# Fitting a nanobody to a helical surface of mixed polarity

A surface that mixes hydrophobic side chains with charges of both signs poses a chemical problem: a binder must cover the nonpolar patches without stranding a charge or crowding it with a like one. Our target is a Rhodobacterales protein annotated as an ancillary SecYEG translocon subunit/cell division coordinator CpoB TPR domain-containing protein.

Target sequence: MSDTDSFIEEVTEEVRRDRLFRLMRRYGWIAILAILLLVGGAAWNEWRKAQARATAQDFGDSILSALSAEDRAARATALANVDAPNPEAAAVVDLLAAAEGADQDPEAAAARLLDIADRDATLSVYRQIATLKAVTLPGSGLSVEDRRTRLEGMVSEGGVVRLLAEEQLALLALETGDRAGALEALTRIAVDAEATAGLRRRVTQVIVALGEEPPDTPMADPDTATVLQ

Starting nanobody: QVQLVESGGGSVQAGGSLRLSCAASGYTDSILIIAWFRQAPGKGDERVAVIYKKTGSTNYADSVKGRFTISQDNAKNTVYLQMNSLKPEDTALYYCASVGRGVYDPNGYNWGQGTQVTVSS

In silico complex, binder last:
């Protein structure tokens, strides 16, 4: 039993080795072809990376050229002519253009920002930033109700700007004379675990300005005459 | 940006009166409220009064209710604090602060440098 298994194993090994050499000779060109495909694939990948870097550099240069214009109106016009290579880059250019035009034509800037906010192809963070900038822009022509609706939509979506949208809803309540609603919203923000120190300080200062005791933060002891820092 | 400049401070005897002014400039259409604060020597800040720009509603600290009156003149973009029946404990640096809508600078949270009020007995 042991000797027979050893003999069969030895013969099987030699036959397998001869068959392997014959297969390598028959299919050796497949190995060469596989190497060429790997090299070709690597070269294609490096060429694609080089193209992406050149495109990004040209885009960056176009923005810098547009921003070198003498006044804000000229910069806004120049930014409108920049070719964006993708939807995210287009959103950045349009945000910059809206910022440059906001002082001279806040209604047009708001319309541009809302156009960004409504793009399905744009990342949600850019849409949220555009929405926040539009609804907070003085002279935008947006009604209180339109601003409330968009801010409430941002709160329902959540994400990185949720608490900033809640702050703006609280300030909208102040604008409409709803002191109790504003204080309730500001107090919720002040105790929210996701609130940054800067946001918490701002909302605390507003609560104090409205004449109430803040939930978490004592009045700062300033060497200064300021409470809202 | 909104800028606030206080004026009308000075020295007065107890029982006297002063009128402080808070002149706002810049993007004043964005202002929602203006509040008066005071900082007495060795004490923290106290909110004295607030006015809601749109509605004209007011609110006062209990320490000044009935003695102080906040008012506004929207044509001049100015808020006033009329201080009557002044007491030595009203001695402080008085400053105004504004809250505006939006994260769009310059309409955020702003304050002035203040004006000194001294009440002698």
């Amino acid at each position: 039993m042991s000797d027979t298994d050893s003999f069969i194993e030895e013969v099987t090994e030699e036959v397998r080795r001869d068959r392997l050499f014959r297969l390598m000779r028959r299919y050796g060109w497949i190995a060469i072809l596989a190497i060429l495909l790997l090299v070709g694939g690597a070269a294609w990948n490096e060429w694609r990376k080089a193209q992406a870097r050149a495109t990004a550099q040209d885009f960056g240069d176009s923005i810098l050229s547009a921003l070198s214009a003498e006044d804000r109106a000229a910069r806004a016009t120049a930014l409108a002519n920049v070719d964006a290579p993708n939807p995210e880059a287009a959103a950045v250019v349009d945000l910059l253009a809206a910022a440059e035009g906001a002082d001279q034509d806040p209604e047009a800037a708001a319309a541009r920002l809302l156009d960004i906010a409504d793009r399905d192809a744009t990342l949600s963070v850019y849409r949220q930033i555009a929405t926040l900038k539009a609804v907070t822009l003085p002279g935008s022509g947006l009604s209180v109700e339109d601003r409330r609706t968009r801010l409430e939509g941002m709160v329902s979506e959540g994400g990185v700007v949720r608490l900033l949208a809640e702050e703006q809803l609280a300030l909208l309540a102040l604008e409409t004379g709803d002191r109790a609603g504003a204080l309730e919203a500001l107090t919720r923000i002040a105790v929210d675990a996701e609130a940054t120190a800067g946001l918490r300080r701002r909302v605390t200062q507003v609560i104090v300005a409205l004449g109430e005791e803040p939930p978490d933060t004592p009045m700062a002891d300033p060497d200064t005459a300021t409470v809202l820092q | 940006q909104v800028q606030l400049v206080e004026s009308g401070g000075g020295s007065v005897q107890a029982g006297g009166s002063l009128r402080l002014s808070c002149a706002a400039s810049g993007y004043t259409d964005s202002i929602l409220i203006i509040a008066w604060f005071r900082q007495a020597p060795g004490k923290g800040d106290e909110r004295v009064a607030v006015i809601y720009k749109k509605t004209g509603s007011t609110n006062y600290a209990d320490s000044v209710k009935g003695r102080f009156t906040i008012s506004q003149d929207n044509a001049k973009n100015t808020v006033y604090l009329q201080m009557n029946s002044l007491k030595p404990e009203d001695t402080a640096l008085y400053y105004c602060a504004s809250v505006g809508r939006g994260v769009y600078d310059p309409n955020g949270y702003n304050w002035g440098q203040g004006t000194q009020v001294t009440v002698s007995s």

Numbering is sequential along each chain, with no antibody scheme applied. All structures and binding effects described here are computed, and none has been measured. Each mutant carries substitutions in the nanobody and is compared with the reference, the best design so far.

## CDR3 and the loops beside it

The mutant R101G, Y104L, Y109V is far inferior by the score. In the reference, binder R101 forms a salt bridge with target E175, although it lies near the like-charged target R147. Binder Y109 hydrogen-bonds to target E167 and rests on R202 and V206, while binder Y104 only grazes target T136. The mutant has no reliable pose, and the blame cannot be divided.

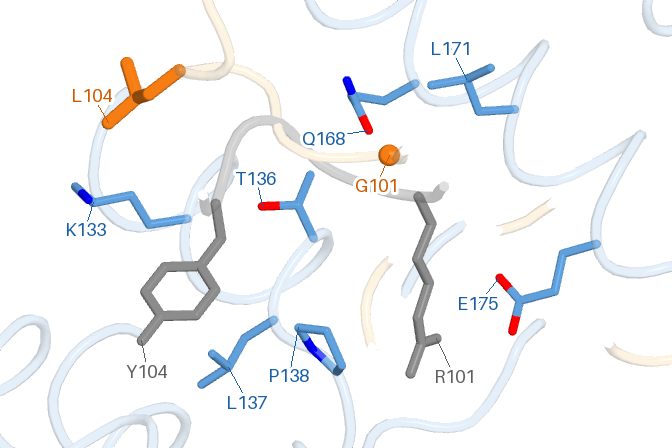
R101G and Y104L near target T136, L171 and E175, with old side chains gray, new ones orange and target residues blue. The close-ups each come from a single predicted structure, whose polar contacts are dashed; only those that persist from model to model count as bonds in the text.

Combining Y27K, Y52V and T55A gives a mutant that is superior by the score. Binder K27 turns a hydrogen bond to target D103 into a salt bridge. Binder V52 keeps target L174 but gives up the tyrosine's contacts with R179 and L210, and position 55 remains peripheral. The pose shifts, bringing binder D29, K54 and V103 against target P138, E175 and T136 respectively, while some packing on the target's V206–L210 stretch is lost. No substitution can be credited alone, and all three enter the reference.

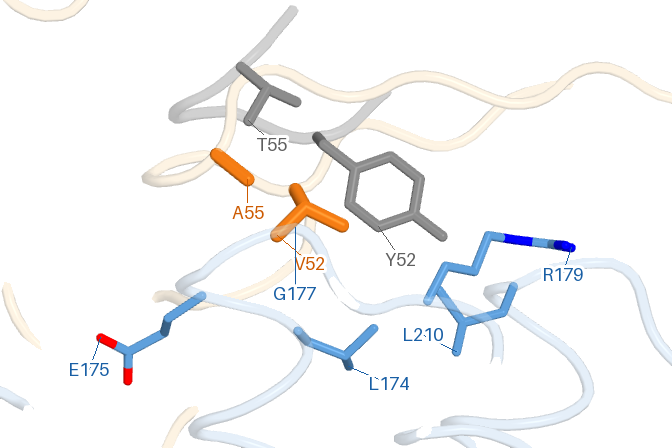
Y52V and T55A beside target L174, E175, G177, R179 and L210.

With K54R, A55G and R101P, the design is far inferior by the score. Binder K54 and R101 both meet target E175 in the reference, and A55 lies lightly alongside. No dependable pose emerges, perhaps because both partners of that glutamate change at once.

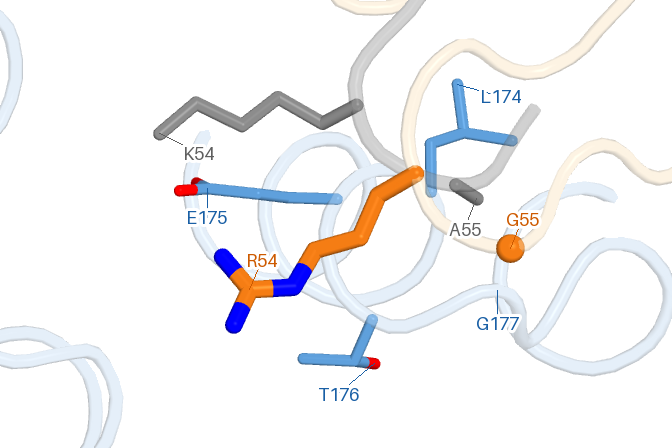
K54R and A55G next to target L174, E175, T176 and G177.

The pair R101L and V103L is inferior by the score. Binder L101 cannot pair with target E175 and only brushes T136. Binder L103 keeps the valine's contacts with target L132 and T136 but loses Q168. In the shifted pose, binder K54 takes over the salt bridge, apparently without making up the loss.

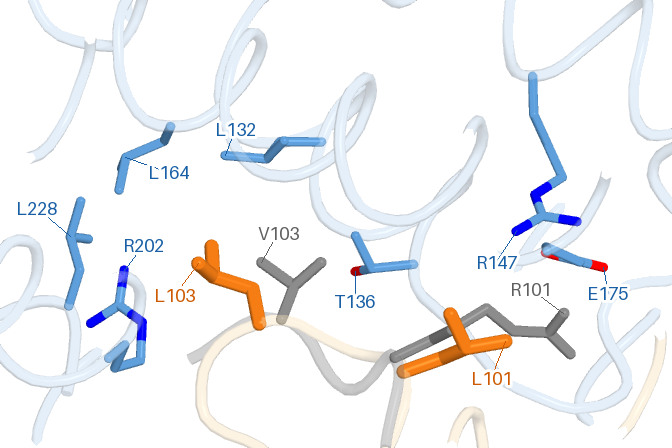
V103L and R101L among target L132, T136, R147 and E175, with the old binder laid onto the new pose.

A35S together with Y104K proves far inferior by the score. Binder A35 lies just within reach of target A209, and binder Y104 now rests on target L164. Both substitutions put more polar groups beside nonpolar surface, a plausible cost, but the mutant yields no trustworthy pose in which to check this.

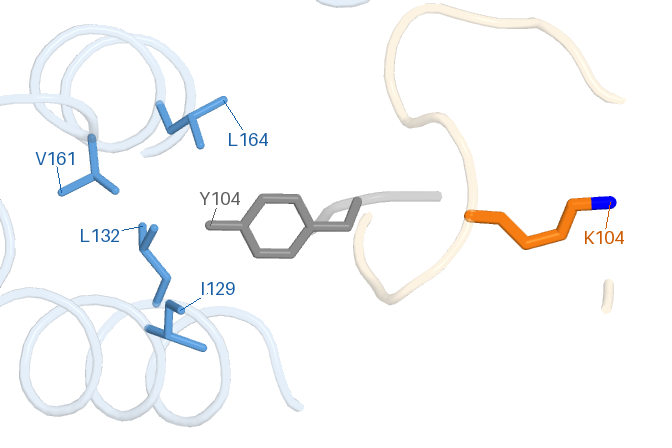
Y104K near target I129, L132, V161 and L164, with the mutant laid onto the reference pose.

On its own, R101P is inferior by the score. Proline trades the salt bridge with target E175 for glancing contacts with T136, Q168 and L171, and again binder K54 pairs with the glutamate. Relief from target R147 seems insufficient when the replacement offers E175 nothing, and proline may also constrain the loop.

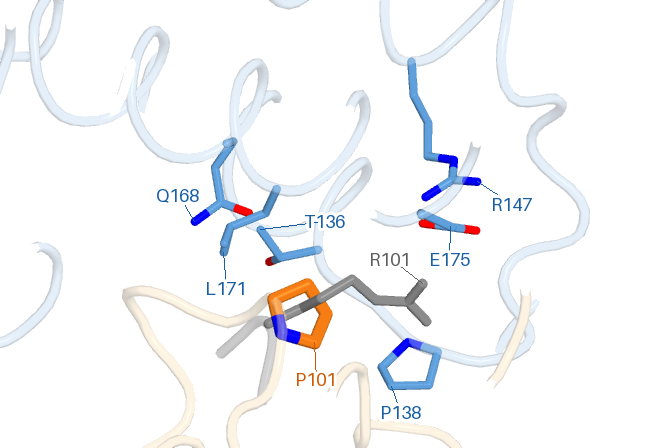
R101P amid target T136, R147, Q168, L171 and E175.

## Around the target's leucines and outer contacts

The score finds L32S, A55N, A97R far inferior. Binder N55 gains hydrogen bonds to the backbone of target L174 and E175, and binder R97 reaches target Q205. However, binder S32 hardly meets target L171, which the leucine covered. Binder V52 also leaves target L174, and binder R101 loses its salt bridge. The new contacts seem a poor exchange for that packing and charge pairing.

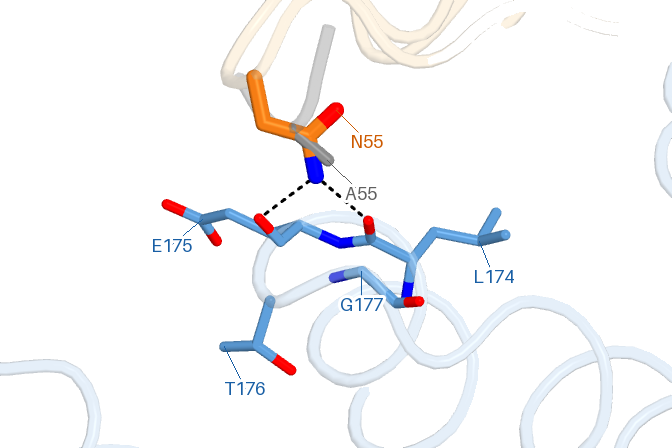
A55N alongside target L174, E175, T176 and G177.

D29V with Y109Q is about level by the score, so the reference stays. Binder V29 makes less contact with target P138 than the aspartate did. Binder Q109 keeps target Q205, loses L228 and hydrogen-bonds to the backbone of R202. These small gains and losses may cancel.

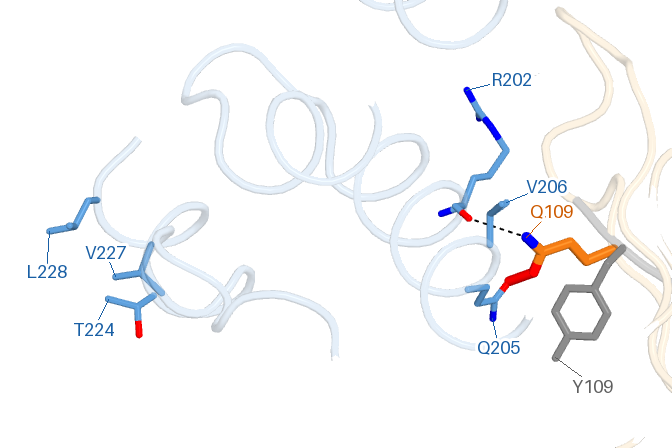
Y109Q near target R202, Q205, V206 and L228.

Pairing S30F with Y109Q is superior by the score. Where serine scarcely reached target P138, binder F30 packs against it, a favorable arrangement for an aromatic ring and a proline. Binder Q109 again rests on target Q205, and binder I33, F37 and V99 gain contacts with target L174, A209 and V206 respectively. The previous mutant points to F30 as the likelier cause, though it is never tested alone. Both substitutions are carried forward.

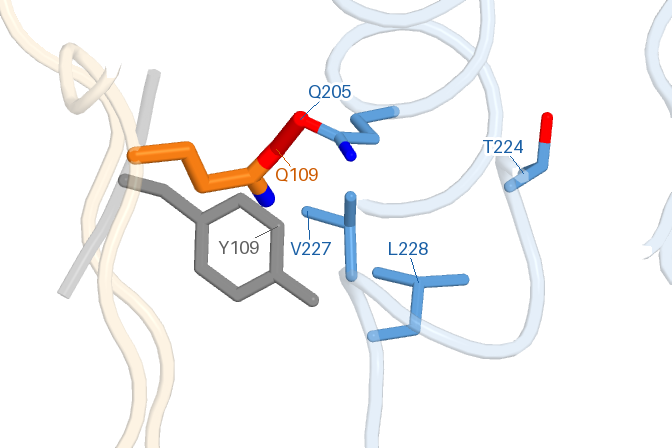
Y109Q beside target Q205, T224, V227 and L228.

N59E leaves the score essentially unchanged and is not kept. Binder residue 59 lies against target R179 in both forms, but the glutamate makes no salt bridge. Proximity of opposite charges does not guarantee a pair.

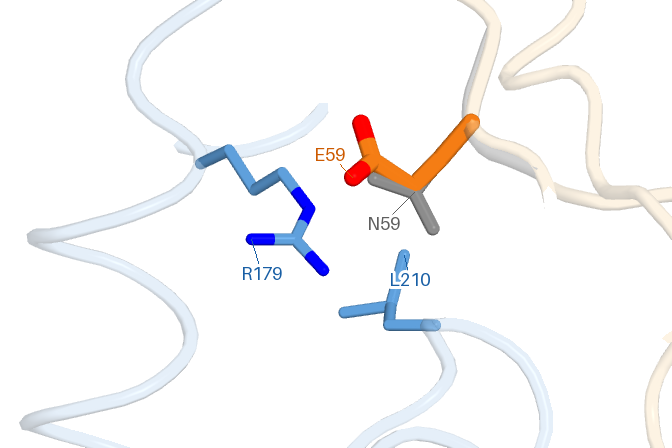
N59E near target R179 and L210, with the old binder laid onto the new pose.

## The E175 region and the flanking helix

R101Y is superior by the score and becomes the reference. The binder's arginine touched target T136 and paired with E175, at the price of sitting near R147. Tyrosine keeps T136, adds L171 and hydrogen-bonds to E175 without bringing a positive charge. Binder F30 also gains target L137, and binder V103 gains target L132 and K133. Set beside glycine, leucine and proline, this suggests that the position needs reach and a polar tip, but can do without a charge.

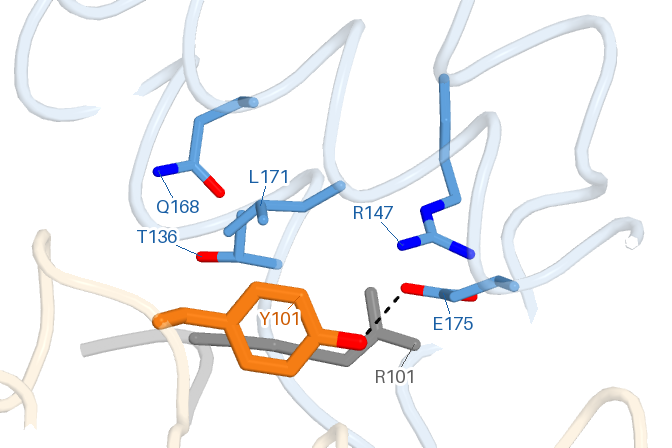
R101Y among target T136, R147, Q168, L171 and E175.

Though it adds just one carbon, V50I is far inferior by the score. The binder's valine packs against target A209, whereas isoleucine meets L210 instead. Binder A35 loses target A209 too, and binder V52 loses target L174. The extra bulk probably disturbs a close fit.

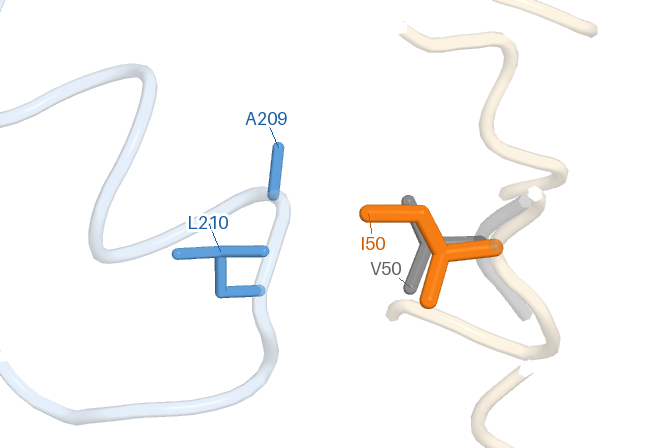
V50I next to target A209 and L210.

K54H also comes out far inferior by the score. Binder K54 by now forms a salt bridge with target E175, despite the nearby R147. Histidine, shorter and mostly neutral, keeps the contact but not the bridge, and binder F30 and V52 lose target L137 and L174 respectively. With position 101 uncharged, the lysine's charge may be hard to spare.

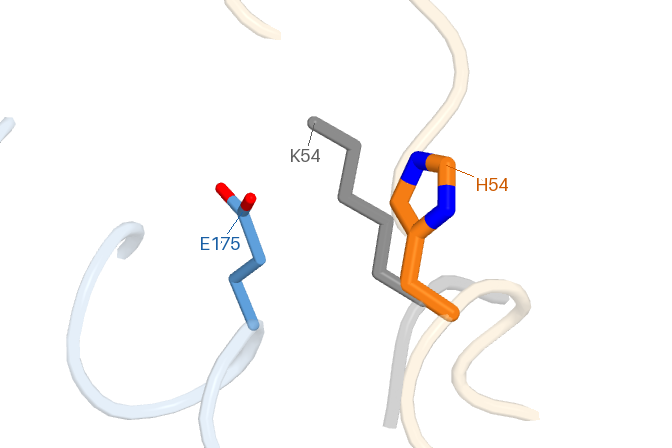
K54H beside target E175.

For D105E, the score is about the same, and the reference is retained. Either acid on the binder only skims target R202. A new hydrogen bond from the backbone of binder Q109 to target Q205 brings no evident benefit.

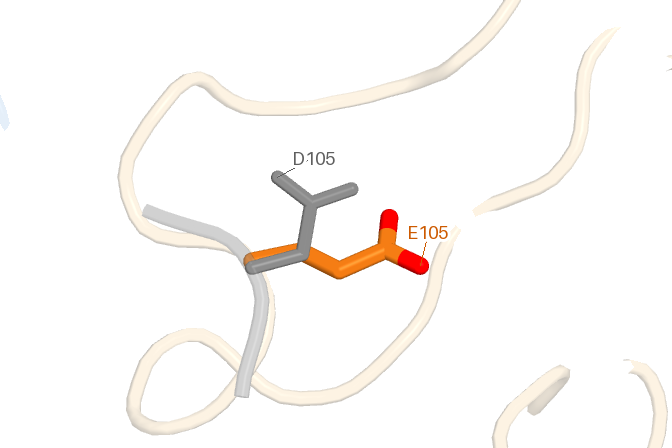
D105E, with no target residue close enough to be drawn.

## What the surface asks for

The best design carries Y27K, S30F, Y52V, T55A, R101Y and Y109Q. It is far superior to the start by the score, and its interface is predicted with confidence.

Final nanobody: QVQLVESGGGSVQAGGSLRLSCAASGKTDFILIIAWFRQAPGKGDERVAVIVKKAGSTNYADSVKGRFTISQDNAKNTVYLQMNSLKPEDTALYYCASVGYGVYDPNGQNWGQGTQVTVSS

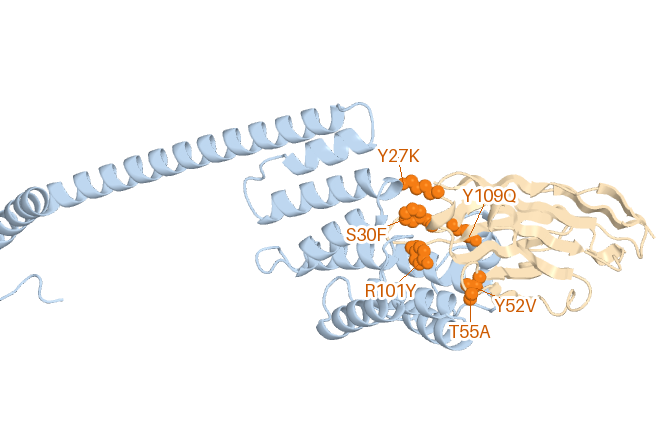
The final complex, with the target pale blue, the binder pale orange and side chains that differ from the start as orange spheres.

The predictions favor two binder partners for target E175: a lysine at 54 for the salt bridge, and a tyrosine at 101 that donates a hydrogen bond while covering target T136 and L171. Around them, the preferred design places binder L32 on target L171 and binder V52 on target L174. Aromatic binder residues 30 and 104 cover the target's K133–P138 region, with binder V103 on target L132. The small binder side chains A35 and V50 fit against target A209, flanked by framework F37 and R47.

Binder positions 59 and 105 tolerate the substitutions tried. K27 is of uncertain value, since it ends up near target R72 without its earlier salt bridge. The predictions argue against enlarging binder position 50, removing the charge at 54, or leaving 101 without a polar tip. More tentatively, they disfavor polar replacements at 32 and 35 or a charge at 104.